# Side-chain replacements in a nanobody designed against ApaG

Target, the bacterial Co2+/Mg2+ efflux protein ApaG: MTPEGAKAPFSRTTHDITVSVRPLYLETESNLFSRKFVFAYFIRIENRGDRTVQLLRRHWLITHDTGKVEEVEGEGVIGKQPFISPGQFHEYNSFCILESMEGFMEGTYTMQRSGGERFEVEIPRFFLKAMSN

Starting binder, a 121-residue nanobody: QWQLVESGGGLVQAGGSLRLSCTASGRTSGIYANGWYRQTAGNEREWVAFIFGKGGTLYADSVKGRFTISRDNAKNTVYLQMNSLKPEDTAVYYCARYVLRDSKTIFETYWGQGTPVTVSS

A model of the two together, with the target as the first chain:
């Protein structure tokens, strides 16, 4: 369930795994003078397939309005490598900071099926805009 | 790594109240947020509430109006006041801290060990 009951506006299905994202600008936590624009993002990962998958790695590309691109790669999400059974989902949230008022994030998850097959699941590009929600 | 210690869990009757505490062992500089999550057997952790460095709060719909997150910076402690408890609130409650390290864009997440809460009917 997303916070406040809001639906996620960005969604993509890859290999029967649906990734949905809701970004949220955190105005009170941001600072225009230091150019720190803070966002939360709420993610739901739903397994619409017929086999259990495990999320192994994440790979993010963060594009700032300035043209700067940052890459983050690592194991799991928020310190975990969840198993997601058929018909089930995993939800998590995290935060990021941009040095510009606008930008976007996108990426992939590396998943593994019970037989050991690894595959990539797309995280849809979602836009981050420093404005009142 | 940060050490976060939860306390205040226990057994309580439906309709009752509990206050959970989460004390951090290390100083936090820069931008951070704190949150509470809960987990029932066989399920993934569910977000409950956030409190941000400047005091803003955000709640999951299932707890809004019943739970209040707050902070005492002098004690480096975050609280979750849980009122009007229901059997559905039975879970292990985890506190989390999100910290932005220098030169990073994405926050790092640190977890406590959890404190169990049981709400009997």
């Amino acid at each position: 369930m997303t916070p406040e009951g809001a639906k996620a506006p960005f969604s993509r299905t890859t290999h029967d795994i649906t990734v949905s994202v809701r970004p949220l600008y955190l105005e009170t936590e941001s600072n225009l003078f230091s150019r720190k624009f803070v966002f939360a993002y709420f993610i739901r990962i739903e397994n619409r397939g017929d086999r259990t998958v495990q999320l192994l790695r994440r790979h993010w590309l963060i594009t700032h309005d300035t043209g700067k691109v940052e890459e983050v790669e690592g194991e799991g999400v928020i310190g975990k490598q969840p198993f997601i059974s058929p018909g089930q989902f995993h939800e998590y949230n995290s935060f990021c900071i941009l040095e510009s008022m606008e930008g976007f994030m996108e990426g992939t998850y590396t998943m593994q099926r019970s037989g050991g097959e690894r595959f990539e699941v797309e995280i849809p590009r979602f836009f981050l805009k420093a404005m009142s929600n | 790594q940060w050490q976060l210690v939860e306390s205040g869990g226990g057994l309580v009757q439906a309709g009752g109240s509990l206050r959970l505490s989460c004390t951090a062992s290390g100083r936090t500089s820069g931008i951070y947020a704190n949150g509470w999550y809960r987990q029932t057997a066989g399920n993934e952790r569910e977000w409950v509430a956030f409190i941000f460095g400047k005091g803003g709060t955000l709640y999951a719909d299932s707890v809004k109006g019943r739970f209040t997150i707050s902070r005492d910076n002098a004690k480096n402690t975050v609280y979750l006041q849980m009122n009007s408890l229901k059997p559905e609130d039975t879970a292990v409650y985890y506190c989390a801290r999100y910290v932005l390290r220098d030169s990073k864009t994405i926050f790092e997440t640190y977890w406590g060990q959890g404190t169990p809460v049981t709400v009997s009917s």

Residues are numbered sequentially along each chain, not by an antibody scheme. The site centred on a target strand carrying Asn93, Phe95, Cys96 and Ile97, against which the binder's CDR3 paired its backbone. CDR2 reached target Glu29 in a helix, and the framework met a target loop containing Ile78. All structures and outcomes below are computed predictions, with no experimental measurements behind them. Each trial started from the best design so far, termed the parent sequence.

## Trial 1: K54N

In silico, K54N lowered affinity, and the parent sequence was kept. Binder Lys54 in CDR2 had rested against target Glu29 and hydrogen-bonded to the Ser30 backbone. The variant could not be placed reliably, but asparagine may have been too short to preserve these contacts.

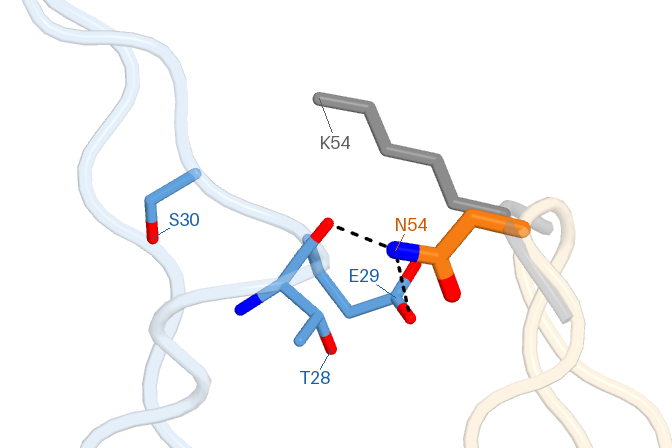
K54N near target Thr28, Glu29 and Ser30, with the old side chain gray, the new one orange and target residues blue. Only one of the repeated predictions is pictured each time, with dashes for its possible hydrogen bonds; only those that persist from model to model count as bonds in the text.

## Trial 2: F50A/T105M

For the F50A/T105M variant, modelled binding was weaker, and both replacements were dropped. Binder Phe50 had covered target Asn93 and Phe95, while binder Thr105 hydrogen-bonded to target Glu70. No dependable complex emerged; losing either the ring or the hydroxyl could have been responsible.

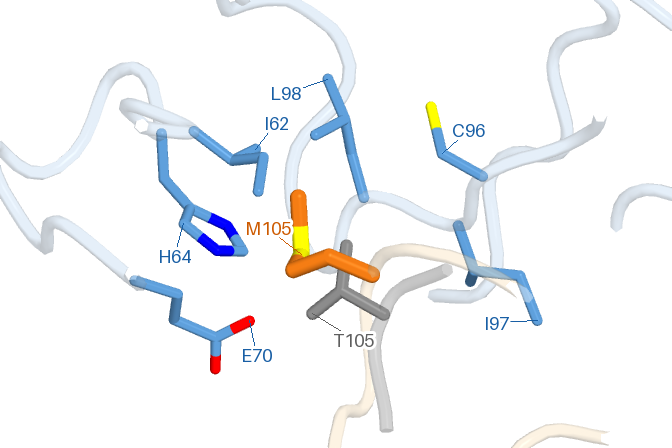
T105M near target Ile62, Glu70 and Ile97.

## Trial 3: I31Y/T105K

The predicted outcome of I31Y/T105K was essentially unchanged affinity, so the parent sequence stood. Binder residue 31 exchanged contact with target Lys36 for a hydrogen bond to Glu29. Binder Lys105 formed a salt bridge with target Glu99 but lacked threonine's hydrogen bond to Glu70. These gains and losses may have cancelled.

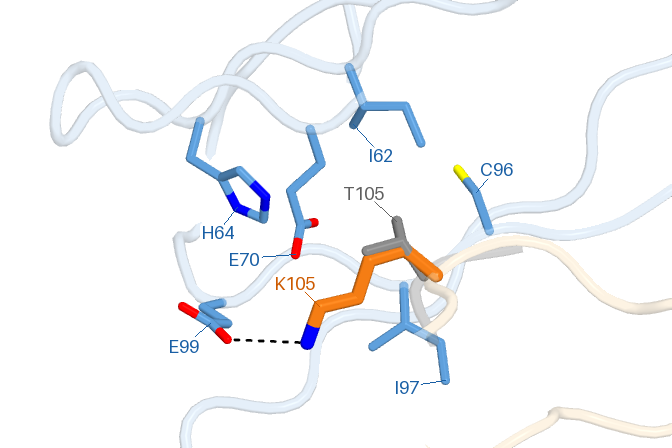
T105K with target Glu70, Ile97 and Glu99.

## Trial 4: F107W

Computationally, F107W reduced affinity and was discarded. Binder Phe107 in CDR3 had lain against target Phe95 and Cys96, sharing a backbone hydrogen bond with the former. The larger indole perhaps fitted poorly beside this strand, although the variant's binding geometry remained uncertain.

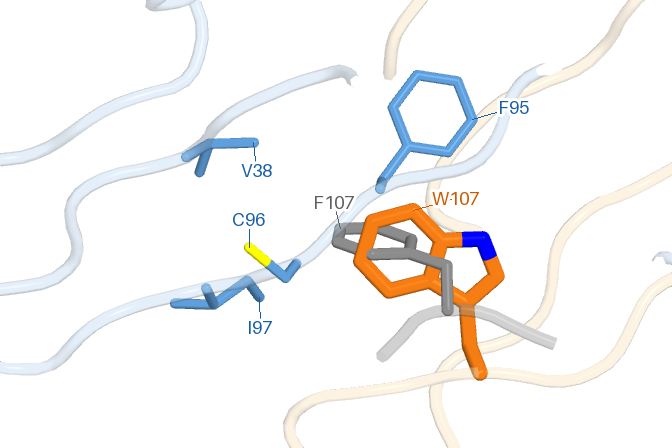
F107W beside target Val38, Phe95, Cys96 and Ile97.

## Trial 5: F50Y

The F50Y variant was expected to bind about as well as the parent sequence and was not adopted. Binder Tyr50 preserved the packing against target Asn93 and Phe95 and added hydrogen bonds to Asn93. These may only have repaid the cost of stripping water from the hydroxyl.

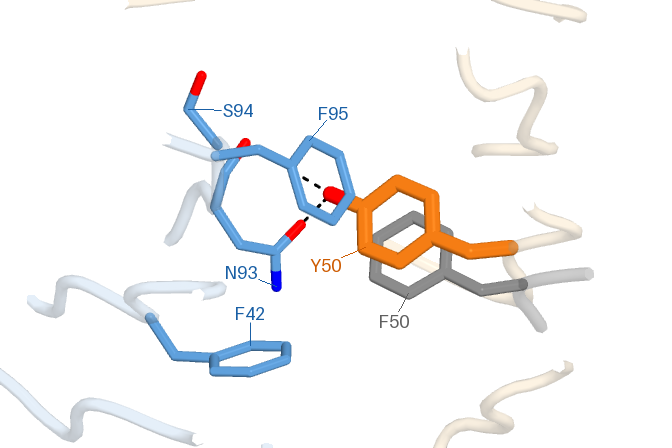
F50Y near target Phe42, Asn93 and Phe95.

## Trial 6: F50V/Y59L/Y98F/L100F

For F50V/Y59L/Y98F/L100F, the prediction was a large loss of affinity, and the set was rejected. Binder Phe50 and Tyr98 had both touched target Phe95, and binder Leu100 had met target Ile97; binder Tyr59 had no stable contact. Reshaping three packing residues together probably disturbed the hydrophobic centre, but no reliable structure was obtained and no single replacement could be blamed.

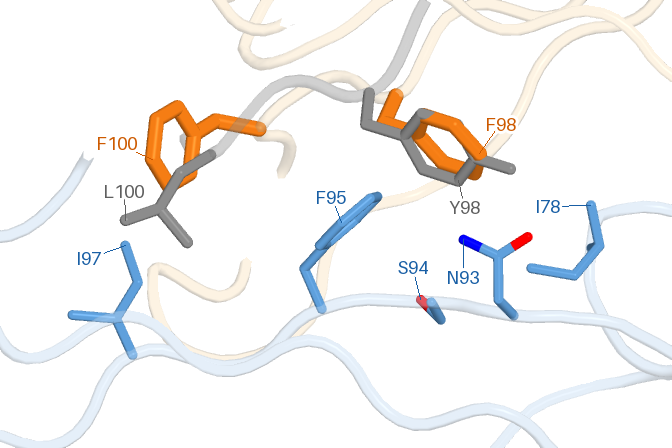
Y98F and L100F with target Ile78, Phe95 and Ile97.

## Trial 7: I31F

In silico, I31F left affinity about the same and was not retained. Binder Phe31 contacted target Glu29, Val38 and Ile97 instead of Lys36. Meanwhile, binder Leu100 lost target Ile97, and binder Phe107 lost its backbone bond to target Phe95, suggesting that contacts were merely redistributed.

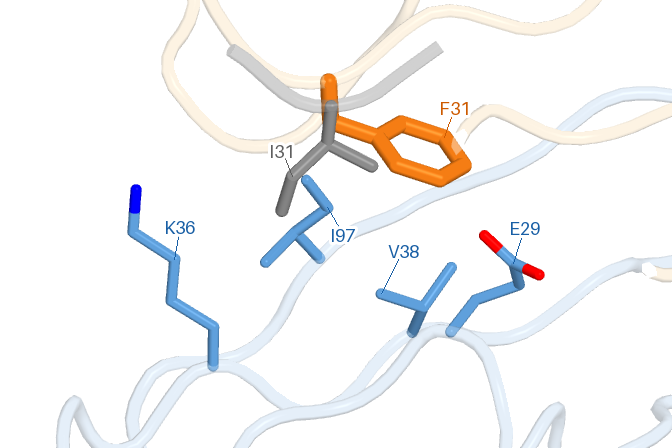
I31F among target Glu29, Lys36, Val38 and Ile97.

## Trial 8: T105N

With T105N, the interface was predicted to bind better, and this variant became the parent sequence. Like threonine, binder Asn105 hydrogen-bonded to target Glu70 and the Ile97 backbone, but it also nestled against Ile62, Cys96 and Ile97. The amide apparently filled this space better while still satisfying polar partners. Elsewhere, binder Tyr32 and Tyr98 gained packing, whereas binder Ile106 and Phe107 lost contacts.

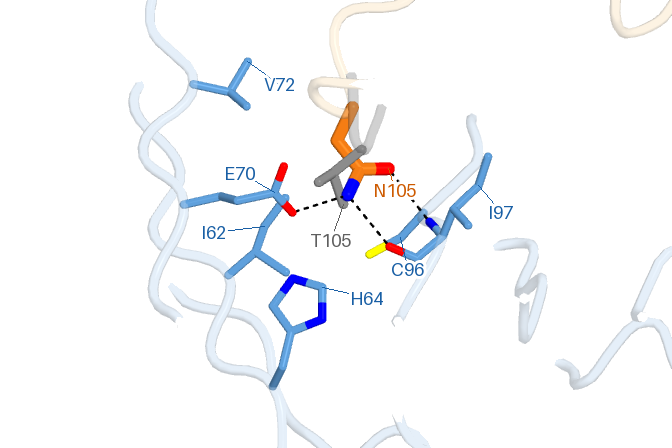
T105N with target Ile62, Glu70, Cys96 and Ile97.

## Trial 9: K54R/Y98F

The computed outcome of K54R/Y98F was a gain of affinity, and both replacements were carried forward. Binder Arg54 only grazed target Thr28 through Asn31, whereas lysine had packed against Glu29. Binder Phe98 kept target Ile78 and Phe95 but gave up tyrosine's hydrogen bond to the Asn93 backbone. The contacts did not explain the gain.

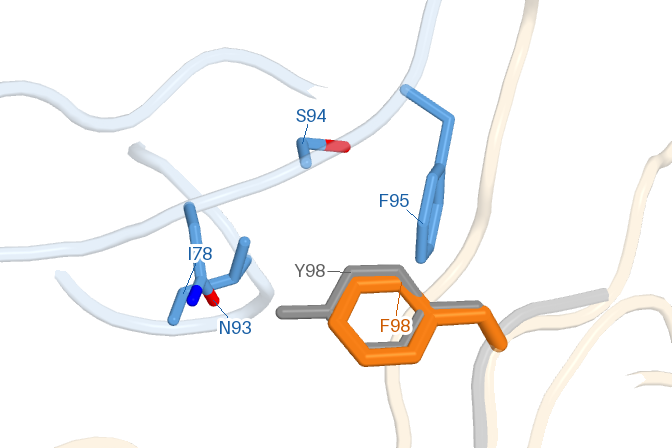
Y98F near target Ile78, Asn93 and Phe95.

## Trial 10: G53P

In the calculations, G53P made little difference to affinity, and glycine stayed. Binder Gly53 had no persistent contact in the parent sequence, and proline only brushed target Glu29. Neighbouring binder Arg54 gained packing and a backbone hydrogen bond with that glutamate, without evident benefit.

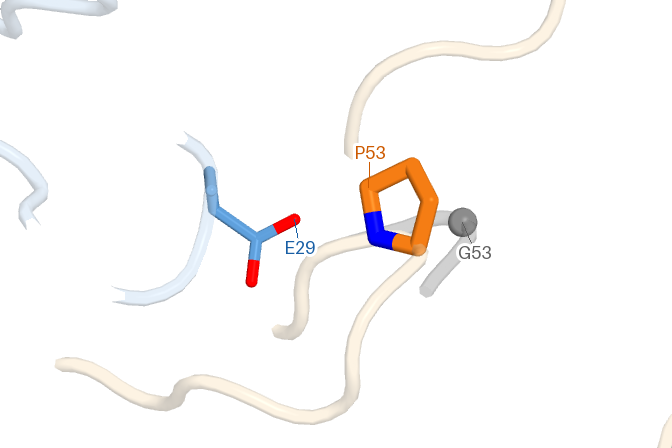
G53P beside target Glu29.

## Trial 11: I106M/T109K

For the I106M/T109K variant, predicted binding was comparable, leaving the parent sequence in place. Binder Met106 touched target Val72 more lightly than isoleucine had, and binder Lys109 maintained threonine's contact with target Ile78. Binder Trp111 lost its hold on the Ile78 loop, possibly offsetting new CDR2 contacts.

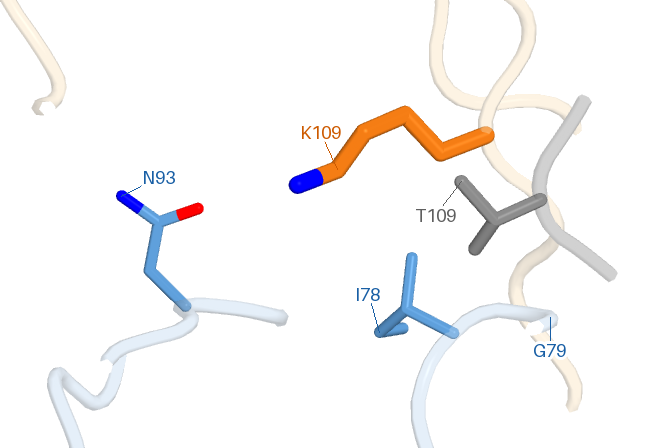
T109K near target Ile78, Gly79 and Asn93.

## Trial 12: Y32L/F98G

Y32L/F98G brought a large predicted loss of affinity and was rejected. Binder Leu32 kept tyrosine's contact with target Phe95 but not with Ile97. Binder Gly98 lost the ring's packing against target Ile78 and Phe95. A cavity and a more flexible CDR3 were plausible causes, although neither replacement was tested alone.

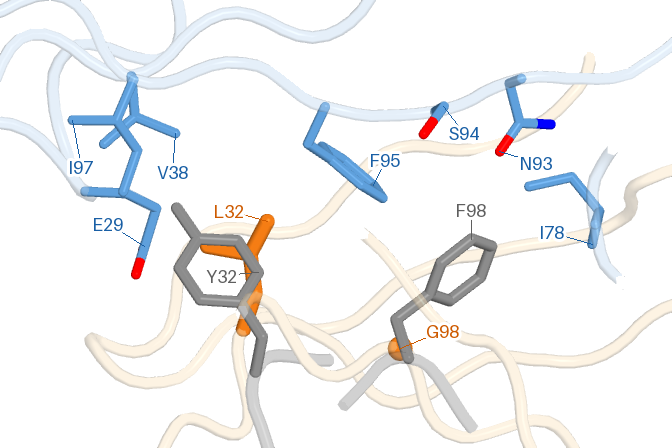
Y32L and F98G with target Ile78, Phe95 and Ile97.

## Trial 13: F50Q

In silico, F50Q raised affinity and entered the parent sequence. Binder Gln50 still lay against target Phe95 and now hydrogen-bonded to Asn93, where phenylalanine had only packed. Because tyrosine had also bonded there without benefit, albeit in an earlier parent sequence, glutamine's slimmer, flexible shape may have mattered. Framework contacts shifted too, with binder Tyr37 moving to target Ile78 and binder Glu44 to target Pro82 and Phe83.

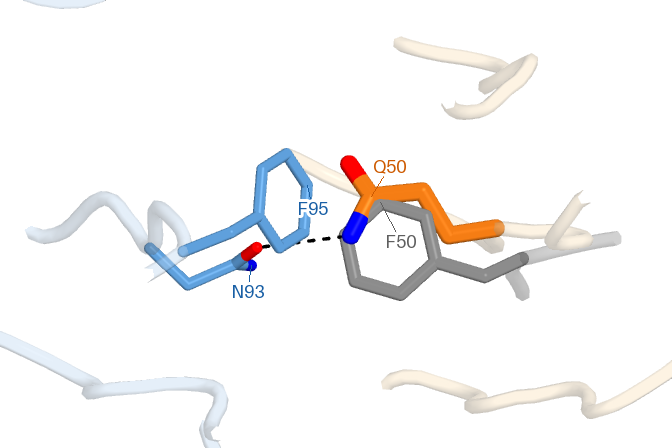
F50Q beside target Asn93 and Phe95.

## Trial 14: Y32L/G56T/D102G/K104L

The Y32L/G56T/D102G/K104L variant bound better in the model and became the parent sequence. Binder Lys104 had scarcely reached target Glu70, whereas leucine packed against Lys36, Glu70, Ile97 and Glu99, presumably along their nonpolar portions. Binder Thr56 kept glycine's backbone bond to target Glu29 and added packing and a side-chain hydrogen bond. Binder residue 32 moved from target Val38 and Ile97 to Phe95, while binder residue 102 still had no lasting contact. Individual contributions could not be separated.

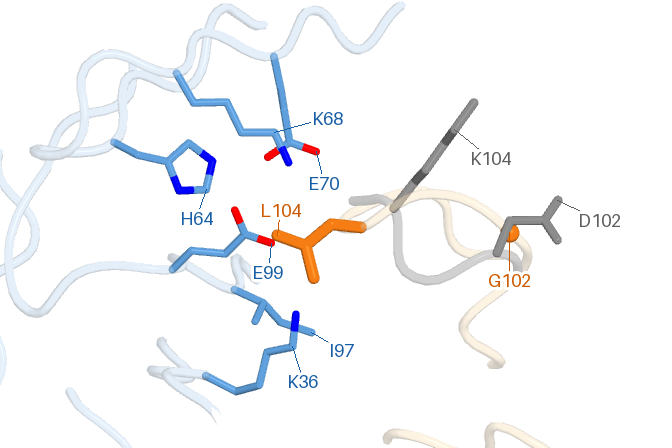
K104L and D102G with target Lys36, Glu70, Ile97 and Glu99.

## Trial 15: T109I

The prediction for T109I was no appreciable change in affinity, and threonine remained. Both side chains rested on target Ile78. Any benefit of greater hydrophobicity may have been offset as binder Arg45, Phe98 and Trp111 lost contacts with the same loop.

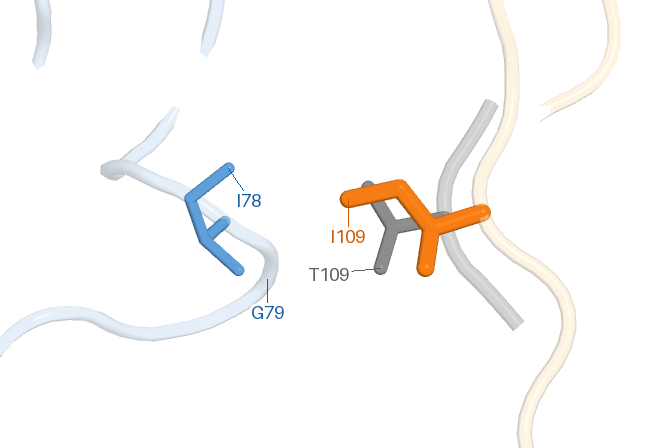
T109I beside target Ile78 and Gly79.

## Trial 16: T56S/F98T

Computationally, T56S/F98T lowered affinity and was discarded. Binder Ser56 reproduced threonine's contacts with target Glu29, whereas binder Thr98 kept target Phe95 but lost Ile78. As in trial 12, this suggested, without proving, that position 98 needed a ring large enough to span both.

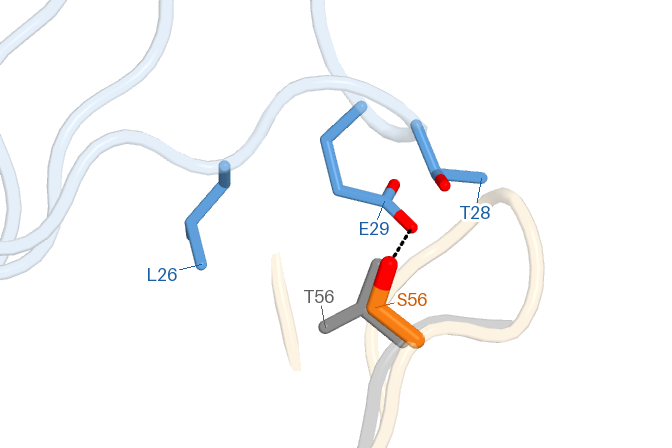
T56S near target Leu26, Thr28 and Glu29.

## Final design and target preferences

The best design came from trial 14 and carried Y32L/F50Q/K54R/G56T/Y98F/D102G/K104L/T105N. It was predicted to bind far better than the starting nanobody, with a confidently modelled interface.

Final sequence: QWQLVESGGGLVQAGGSLRLSCTASGRTSGILANGWYRQTAGNEREWVAQIFGRGTTLYADSVKGRFTISRDNAKNTVYLQMNSLKPEDTAVYYCARFVLRGSLNIFETYWGQGTPVTVSS

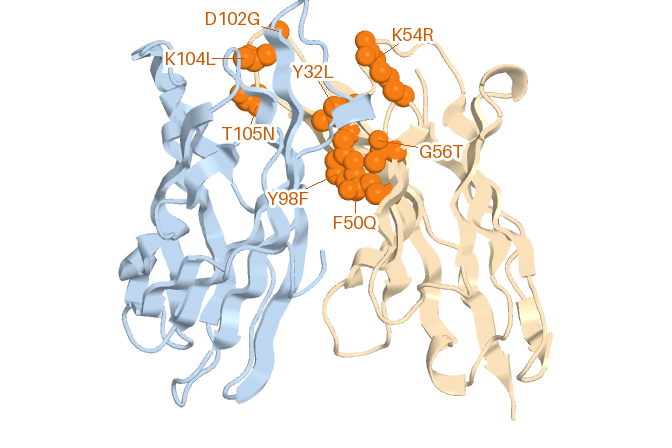
The final complex, with the target pale blue, the binder pale orange and side chains differing from the start as orange spheres.

The predictions favored hydrophobic cover over target Ile78, Phe95 and Ile97, bordered by well-fitted polar groups. The clearest evidence, from single replacements, supported amides at binder positions 50 and 105: glutamine facing target Asn93, and asparagine facing target Glu70 and the Ile97 backbone. Combined replacements suggested an aromatic ring at binder position 98, leucine at 104, and, near target Glu29, a long basic side chain at 54 and a small hydroxyl-bearing one at 56.

The predictions disfavored asparagine at binder position 54, enlarging Phe107 to tryptophan, and combinations placing small side chains at 50 or 98. Aromatic residues at binder position 31, proline at 53 and larger side chains at 109 offered no computed advantage.